Mutations in a minibinder against a Hymenobacteraceae plasmid stabilization protein

The starting design was a 93-residue, three-helix minibinder directed at a plasmid stabilization protein from Hymenobacteraceae. Its second helix lay across the target's strands and neighbouring loops, while its third ran beside the target's C-terminal segment. All structures and outcomes described here are computed predictions, not experimental measurements.

Starting design: MSKEIKKKAKKAKKKLKKLHKKVIKEINKELKKGVDEEKTEELKKIYNRFARVHLLRIEVYPENAEKYVKGFISISKEARKILKELKEEHEKQ

Target: MAKKRIVWTKEARLDFKATLQFYNERDESSDYSRKLANEIFQIIEKLQDNFFLGRQTSDADIRVLVKGTFSIFYEIKEEEILILVIWDTRRNPDELKKYLT

Predicted complex (target, then binder):
């Protein structure tokens, strides 16, 4: 099966960056955030040719991969895997409001 | 999953869907008036995506349903604020 390219929504990119920055500030070190980012990117890379790795949700177009306290919500499109959000259960869910524009 | 958690999650999803529908009606009303169509369509697109994601957060983590509805209420307030600003800019012209 041909690989699909990984595309991130703008809000997903910015929110994930904010999550990594949160841990850098908490730890005064990038050790954890680098490890976390590496783990997340490795899982996302697998989606390129393992589209159904995450489980089906009640939304027909959206699948979810759960990894520890993180959930990766994504859509499978004809040419791409669209990363909708990487949800960190430890963060406040209203933080996404920053990205409405 | 306990019956109480399921019941609260179902109520939370219903509340979220009701709020989502209400705000989308408001956005569509301004789109029909021609209020900054490009920015208003982009707001609608992102807001719809956030609604879908929050419903799924409740599905995956039903024990946190009230937290996610509260977060979506805050997101909806921000969306309405942005829509109001777009209306006001439109009216200045």
């Amino acid at each position: 099966m041909a690989k699909k390219r990984i595309v991130w929504t703008k809000e997903a990119r910015l929110d994930f960056k904010a999550t990594l920055q949160f841990y850098n500030e908490r730890d005064e070190s990038s050790d954890y955030s680098r490890k976390l980012a590496n783990e997340i990117f490795q899982i996302i890379e697998k989606l390129q040719d393992n589209f159904f790795l995450g489980r089906q949700t009640s939304d027909a177009d959206i699948r979810v991969l759960v990894k520890g306290t993180f959930s990766i919500f994504y859509e499978i499109k004809e040419e791409e895997i669209l990363i909708l959000v990487i949800w960190d259960t430890r963060r406040n869910p209203d933080e996404l409001k920053k990205y409405l524009t | 999953m306990s019956k109480e958690i399921k019941k609260k999650a179902k109520k939370a999803k219903k509340k979220l869907k009701k709020l989502h529908k209400k705000v989308i009606k408001e956005i569509n009303k301004e789109l029909k008036k021609g209020v900054d169509e490009e920015k208003t369509e982009e707001l609608k697109k992102i807001y719809n995506r956030f609604a879908r994601v929050h419903l799924l957060r409740i599905e995956v983590y039903p024990e946190n349903a009230e937290k996610y509805v509260k977060g979506f209420i805050s997101i909806s307030k921000e969306a309405r604020k942005i829509l109001k600003e777009l209306k006001e800019e439109h009216e200045k012209q």

Each round mutated the working design, meaning the best binder up to that point.

Round 1 tried F50E/I75W. Binder F50, in helix 2, lay against target E11, L96, Y99 and L100, and I75, in helix 3, met target K97 and L100. For this pair, predicted binding was far lower. The binder could not be placed reliably. A charge among nonpolar groups or an oversized ring could each have been responsible.

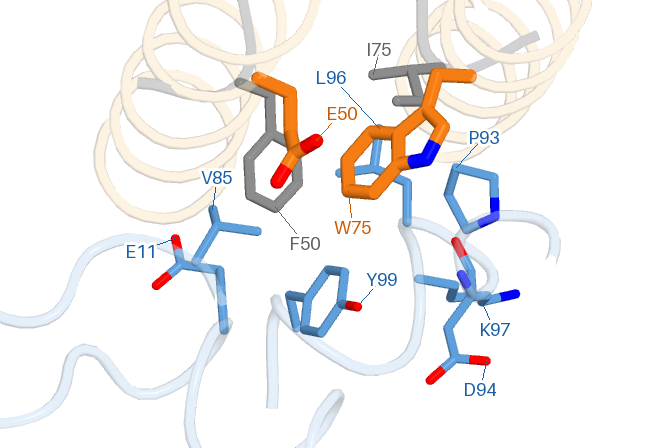
F50E/I75W near target E11, L96, K97 and Y99, with old side chains gray, new ones orange and target residues blue. In every panel, a dashed line is a polar contact in that particular model; some don't hold up in repeat predictions, and the text doesn't count them.

Round 2 changed helix 2 by I46Y/L56N. I46 had touched target L100, and L56 had nestled among target T57, D59, I62 and F73. What followed was a large predicted impairment, with no dependable docking arrangement. Asparagine may have been too polar for the leucine's site, or tyrosine too bulky at position 46.

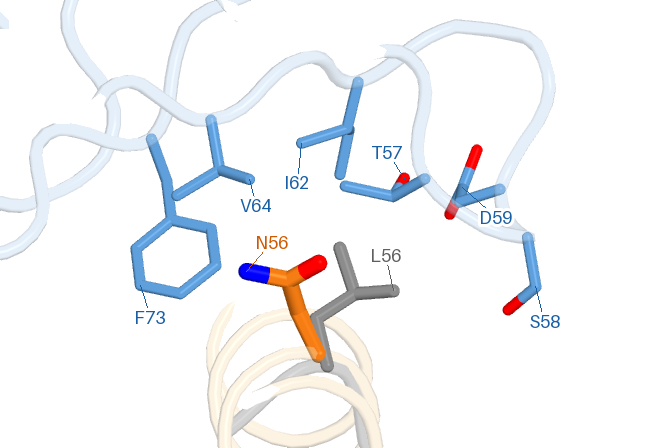
L56N, laid onto the earlier design's pose, with target T57, D59, I62 and F73.

Round 3 made E59Q, at a helix 2 glutamate hydrogen-bonded to both the backbone and side chain of target S58. With glutamine in place, modelled binding fell sharply. The backbone bond disappeared, the binder shifted, and its L43, Y47 and F50 left target L100. A carboxylate accepts hydrogen bonds at both oxygens, so it probably anchored this loop in a way the amide could not.

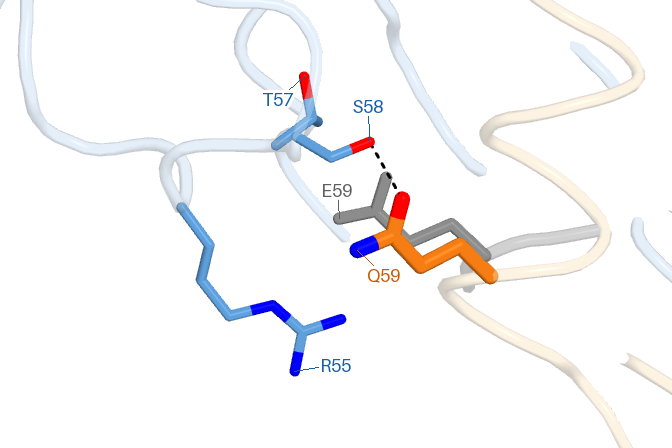
E59Q beside target R55, T57 and S58.

Round 4 tried R49T/F50L. R49, in helix 2, formed a salt bridge with target E11 and leaned on T9 and L84, while binder F50 reached toward the target's C-terminus. Predicted binding was lower. T49 made no lasting contact, and L50 kept only target Y99. Both replacements seemed too small for their sites, though their effects were not separated.

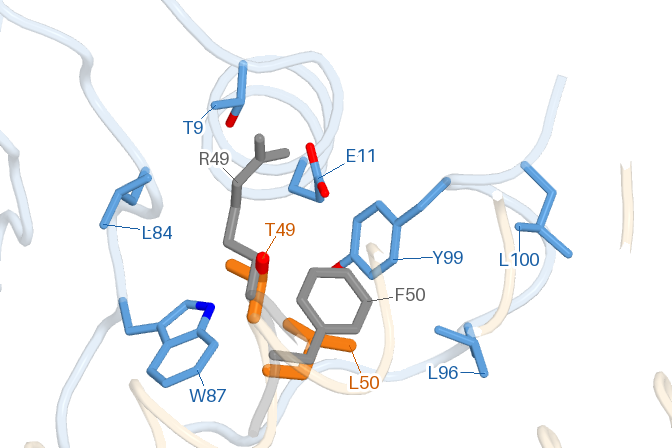
R49T/F50L with target T9, E11, L84, L96 and Y99.

Round 5 introduced F50W/R52L, replacing the same phenylalanine and a helix 2 arginine that paired with target D59, D61 and E75 and rested on I62. The computed result was severe impairment. W50 met target W87, P93, L96 and Y99 but not E11 or L100, and L52 retained only I62. Leaving the acidic cluster without its positive partner was a plausible cost, as was fitting in the larger ring.

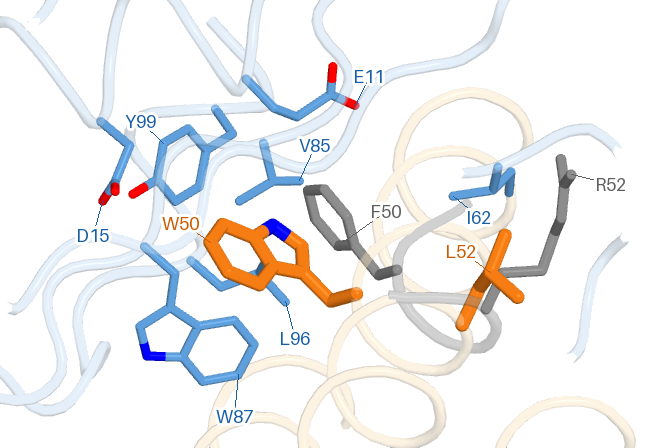
F50W/R52L with target I62, W87, L96 and Y99.

Round 6 made R52P/H54S, removing that arginine along with a helix 2 histidine that only grazed target P93 and L96. With these in place, expected binding fell steeply, and no trustworthy complex emerged. Proline cannot form the salt bridges and probably disturbed the helix too. The serine's share was unknown.

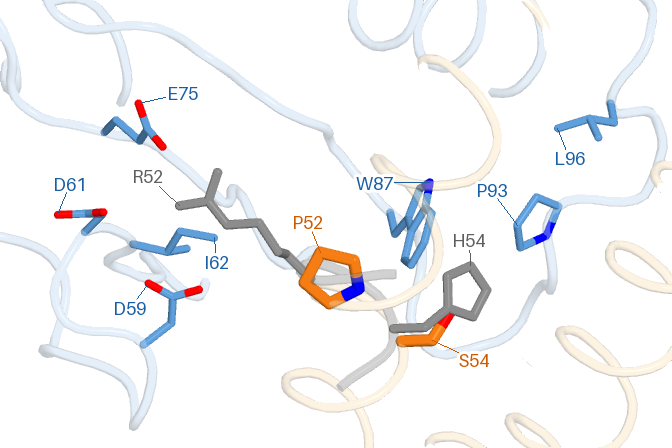
R52P/H54S with target D59, D61, E75, P93 and L96.

Round 7 tried R49D alone, reversing the charge that faced target E11 beside T9 and L84. For R49D, predicted binding was much lower. The binder's position became uncertain, most likely because a long, attractive side chain had given way to a short one that repelled E11.

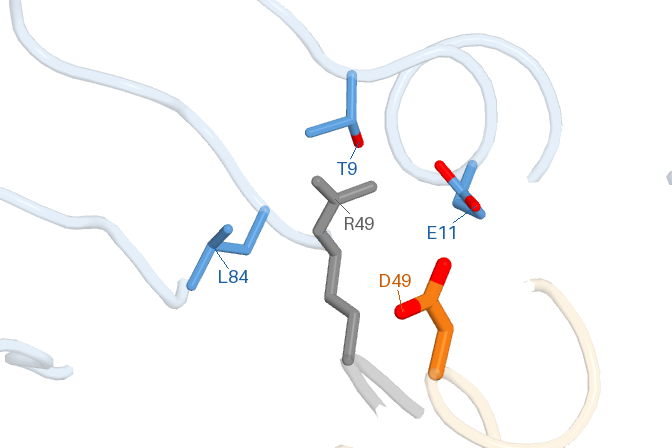
R49D with target T9, E11 and L84.

Round 8 changed the binder by V60N/Y61F. V60, at the end of helix 2, touched target F73. Y61, in the following loop, hydrogen-bonded to target S71 and lay against W87 and T89. Strong impairment followed in the prediction. N60 bonded to target R55 instead of touching F73, and F61 met S71 without a hydrogen bond. The new polar contact apparently did not make up for what was lost.

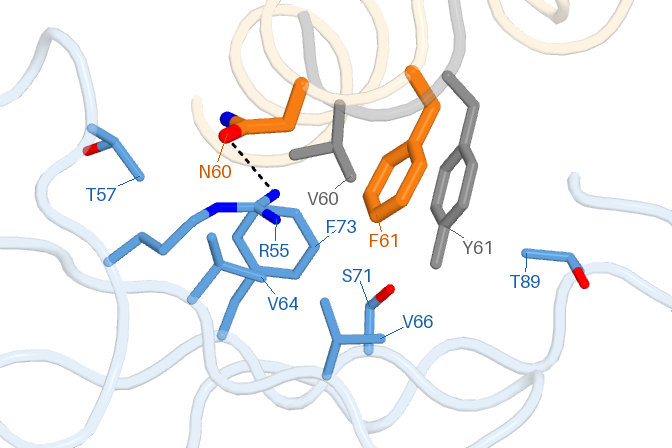
V60N/Y61F with target R55, S71, F73 and T89.

Round 9 made R57L, where the helix 2 arginine lay against target F73 and W87 with no salt bridge. With leucine in place, predicted binding rose greatly, and this became the working design. L57 kept both aromatic neighbours. Elsewhere, binder V53 gained target F73 as V60 lost it, and binder K13 bonded to target S58. Leucine probably covered the rings without the cost of burying an unpaired charge.

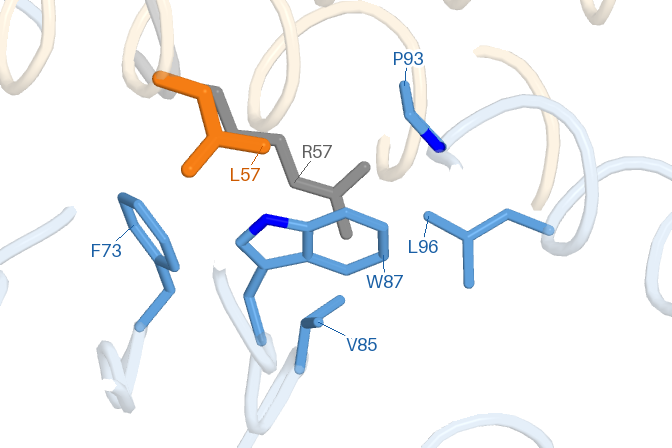
R57L with target F73, V85 and W87.

Round 10 tried V53I/H54F in helix 2. V53 touched target F73 and V85, while H54 scarcely reached P93 and L96. For this pair, modelled binding was higher, and both mutations joined R57L in the working design. I53 sat against target L84 and V85, F54 settled onto P93 and L96, and binder Y47 and F50 regained the hold on target L100 that they had lost in round 9. Fuller nonpolar coverage was the likely reason, although neither mutation was tested alone.

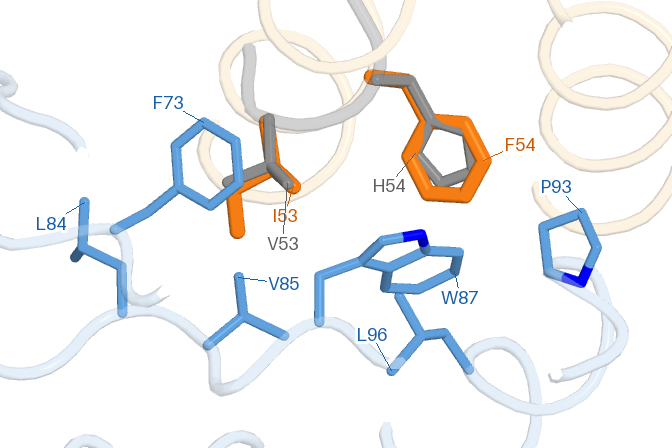
V53I/H54F with target L84, V85, P93 and L96.

Round 11 introduced I5T/I46V. I5, in helix 1, had no regular partner on the target, and I46 now touched target E11 and L100. No net effect on binding was predicted. T5 stayed out of the interface and V46 kept both neighbours, suggesting that the shorter branch was enough.

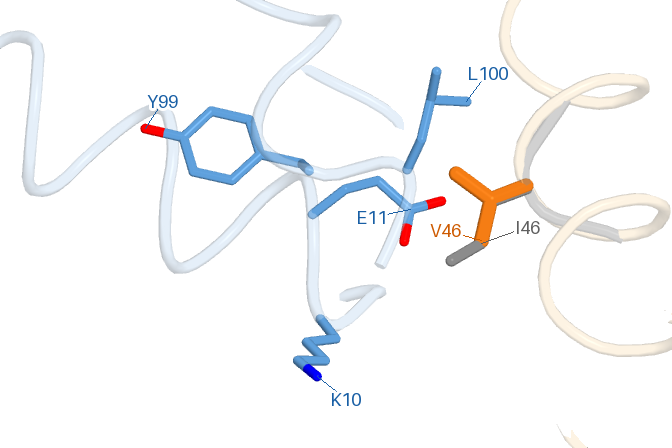
I46V with target K10, E11, Y99 and L100.

Round 12 made L56E/S74D. L56 occupied its site by target T57, D59, I62 and F73, while S74, in helix 3, touched target D94 and hydrogen-bonded to K97. With both acids in place, computed binding fell a long way. The binder moved, E56 bonded to target S58 and kept only F73 of the old neighbours, and D74 merely brushed target P93. As in round 2, a polar residue may have suited position 56 poorly, and target D94 may also have repelled the aspartate.

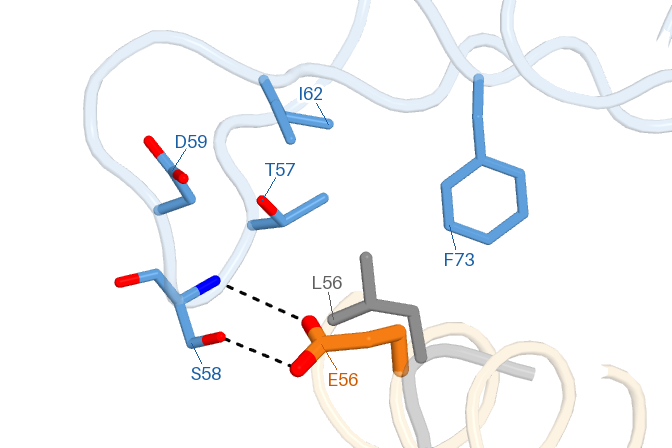
L56E with target T57, S58, D59, I62 and F73.

Round 13 tried H20K/K87I, in helices 1 and 3, where neither residue consistently met the target. Predicted binding was steady. The replacements stayed clear of the target too, which probably explained the result.

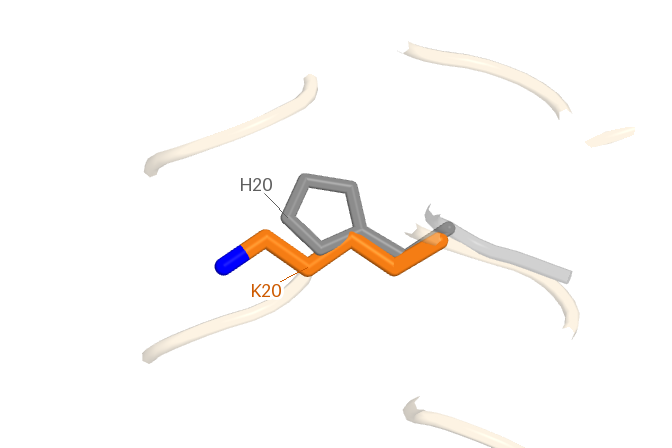
H20K, with no target residue near enough to draw.

Round 14 changed the binder by I46V/I75V, trimming isoleucines that both touched target L100, with I46 also on E11 and I75 on K97. The modelled effect was essentially nil. The valines kept those contacts, V75 added target L96, and binder F50 picked up target Y99. Both sites appeared to accept a smaller branched side chain.

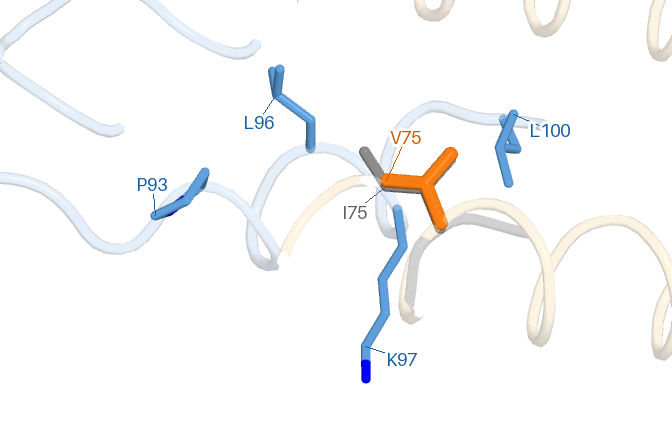
I75V with target P93, L96, K97 and L100.

Round 15 made E30A/I75V, pairing a helix 1 position outside the interface with the isoleucine on target K97 and L100. With these in place, expected binding stayed about level. A30 gained no partner, and V75 met target L96 and K97 but this time not L100, so that particular contact seemed dispensable.

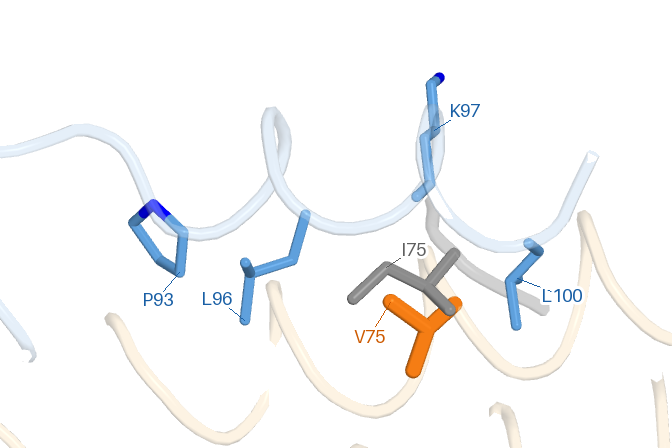
I75V shown near target L96, K97 and L100.

Round 16 tried I46V alone, at the contact with target E11 and L100. Predicted binding was again steady. Valine kept both neighbours, supporting the inference that isoleucine's extra carbon contributed little.

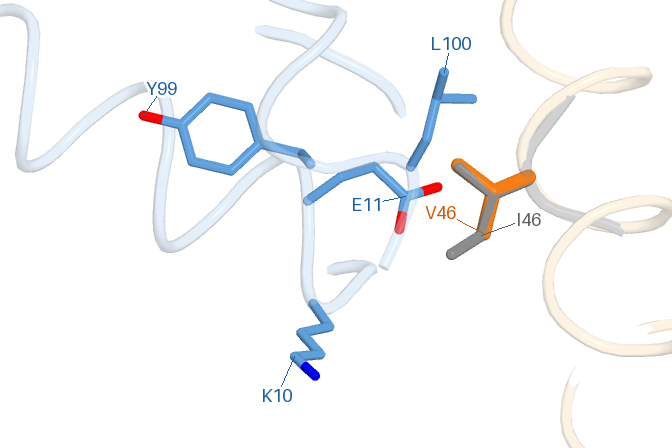
I46V shown near target E11 and L100.

The best design overall was the working design from round 10, carrying V53I/H54F/R57L. It was predicted to bind far better than the start, with a confidently modelled interface.

Final design: MSKEIKKKAKKAKKKLKKLHKKVIKEINKELKKGVDEEKTEELKKIYNRFARIFLLLIEVYPENAEKYVKGFISISKEARKILKELKEEHEKQ

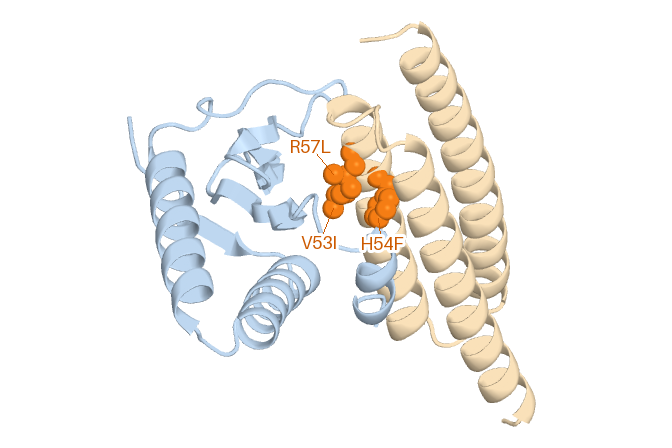
The final complex, with the target pale blue, the binder pale orange and the V53I/H54F/R57L side chains as orange spheres.

The predictions favored a nonpolar centre on binder helix 2: leucine at 57 against target F73 and W87, and, as a pair, isoleucine at 53 on L84 and V85 with phenylalanine at 54 on P93 and L96. Around it they favored matched charges and hydrogen bonds, most clearly binder R49 facing target E11 and binder E59 holding target S58. Binder R52 at the acidic cluster, nonpolar F50, L56 and V60, and hydroxyl-bearing Y61 and S74 also looked worth keeping, though each was changed only alongside another residue.

Isoleucine or valine served at binder positions 46 and 75, and the mutations outside the interface made little difference. The predictions argued against reversing the charge at 49 or neutralizing it at 59 and, less directly, against polar residues in the nonpolar patch, proline within helix 2 and larger rings at 46, 50 or 75.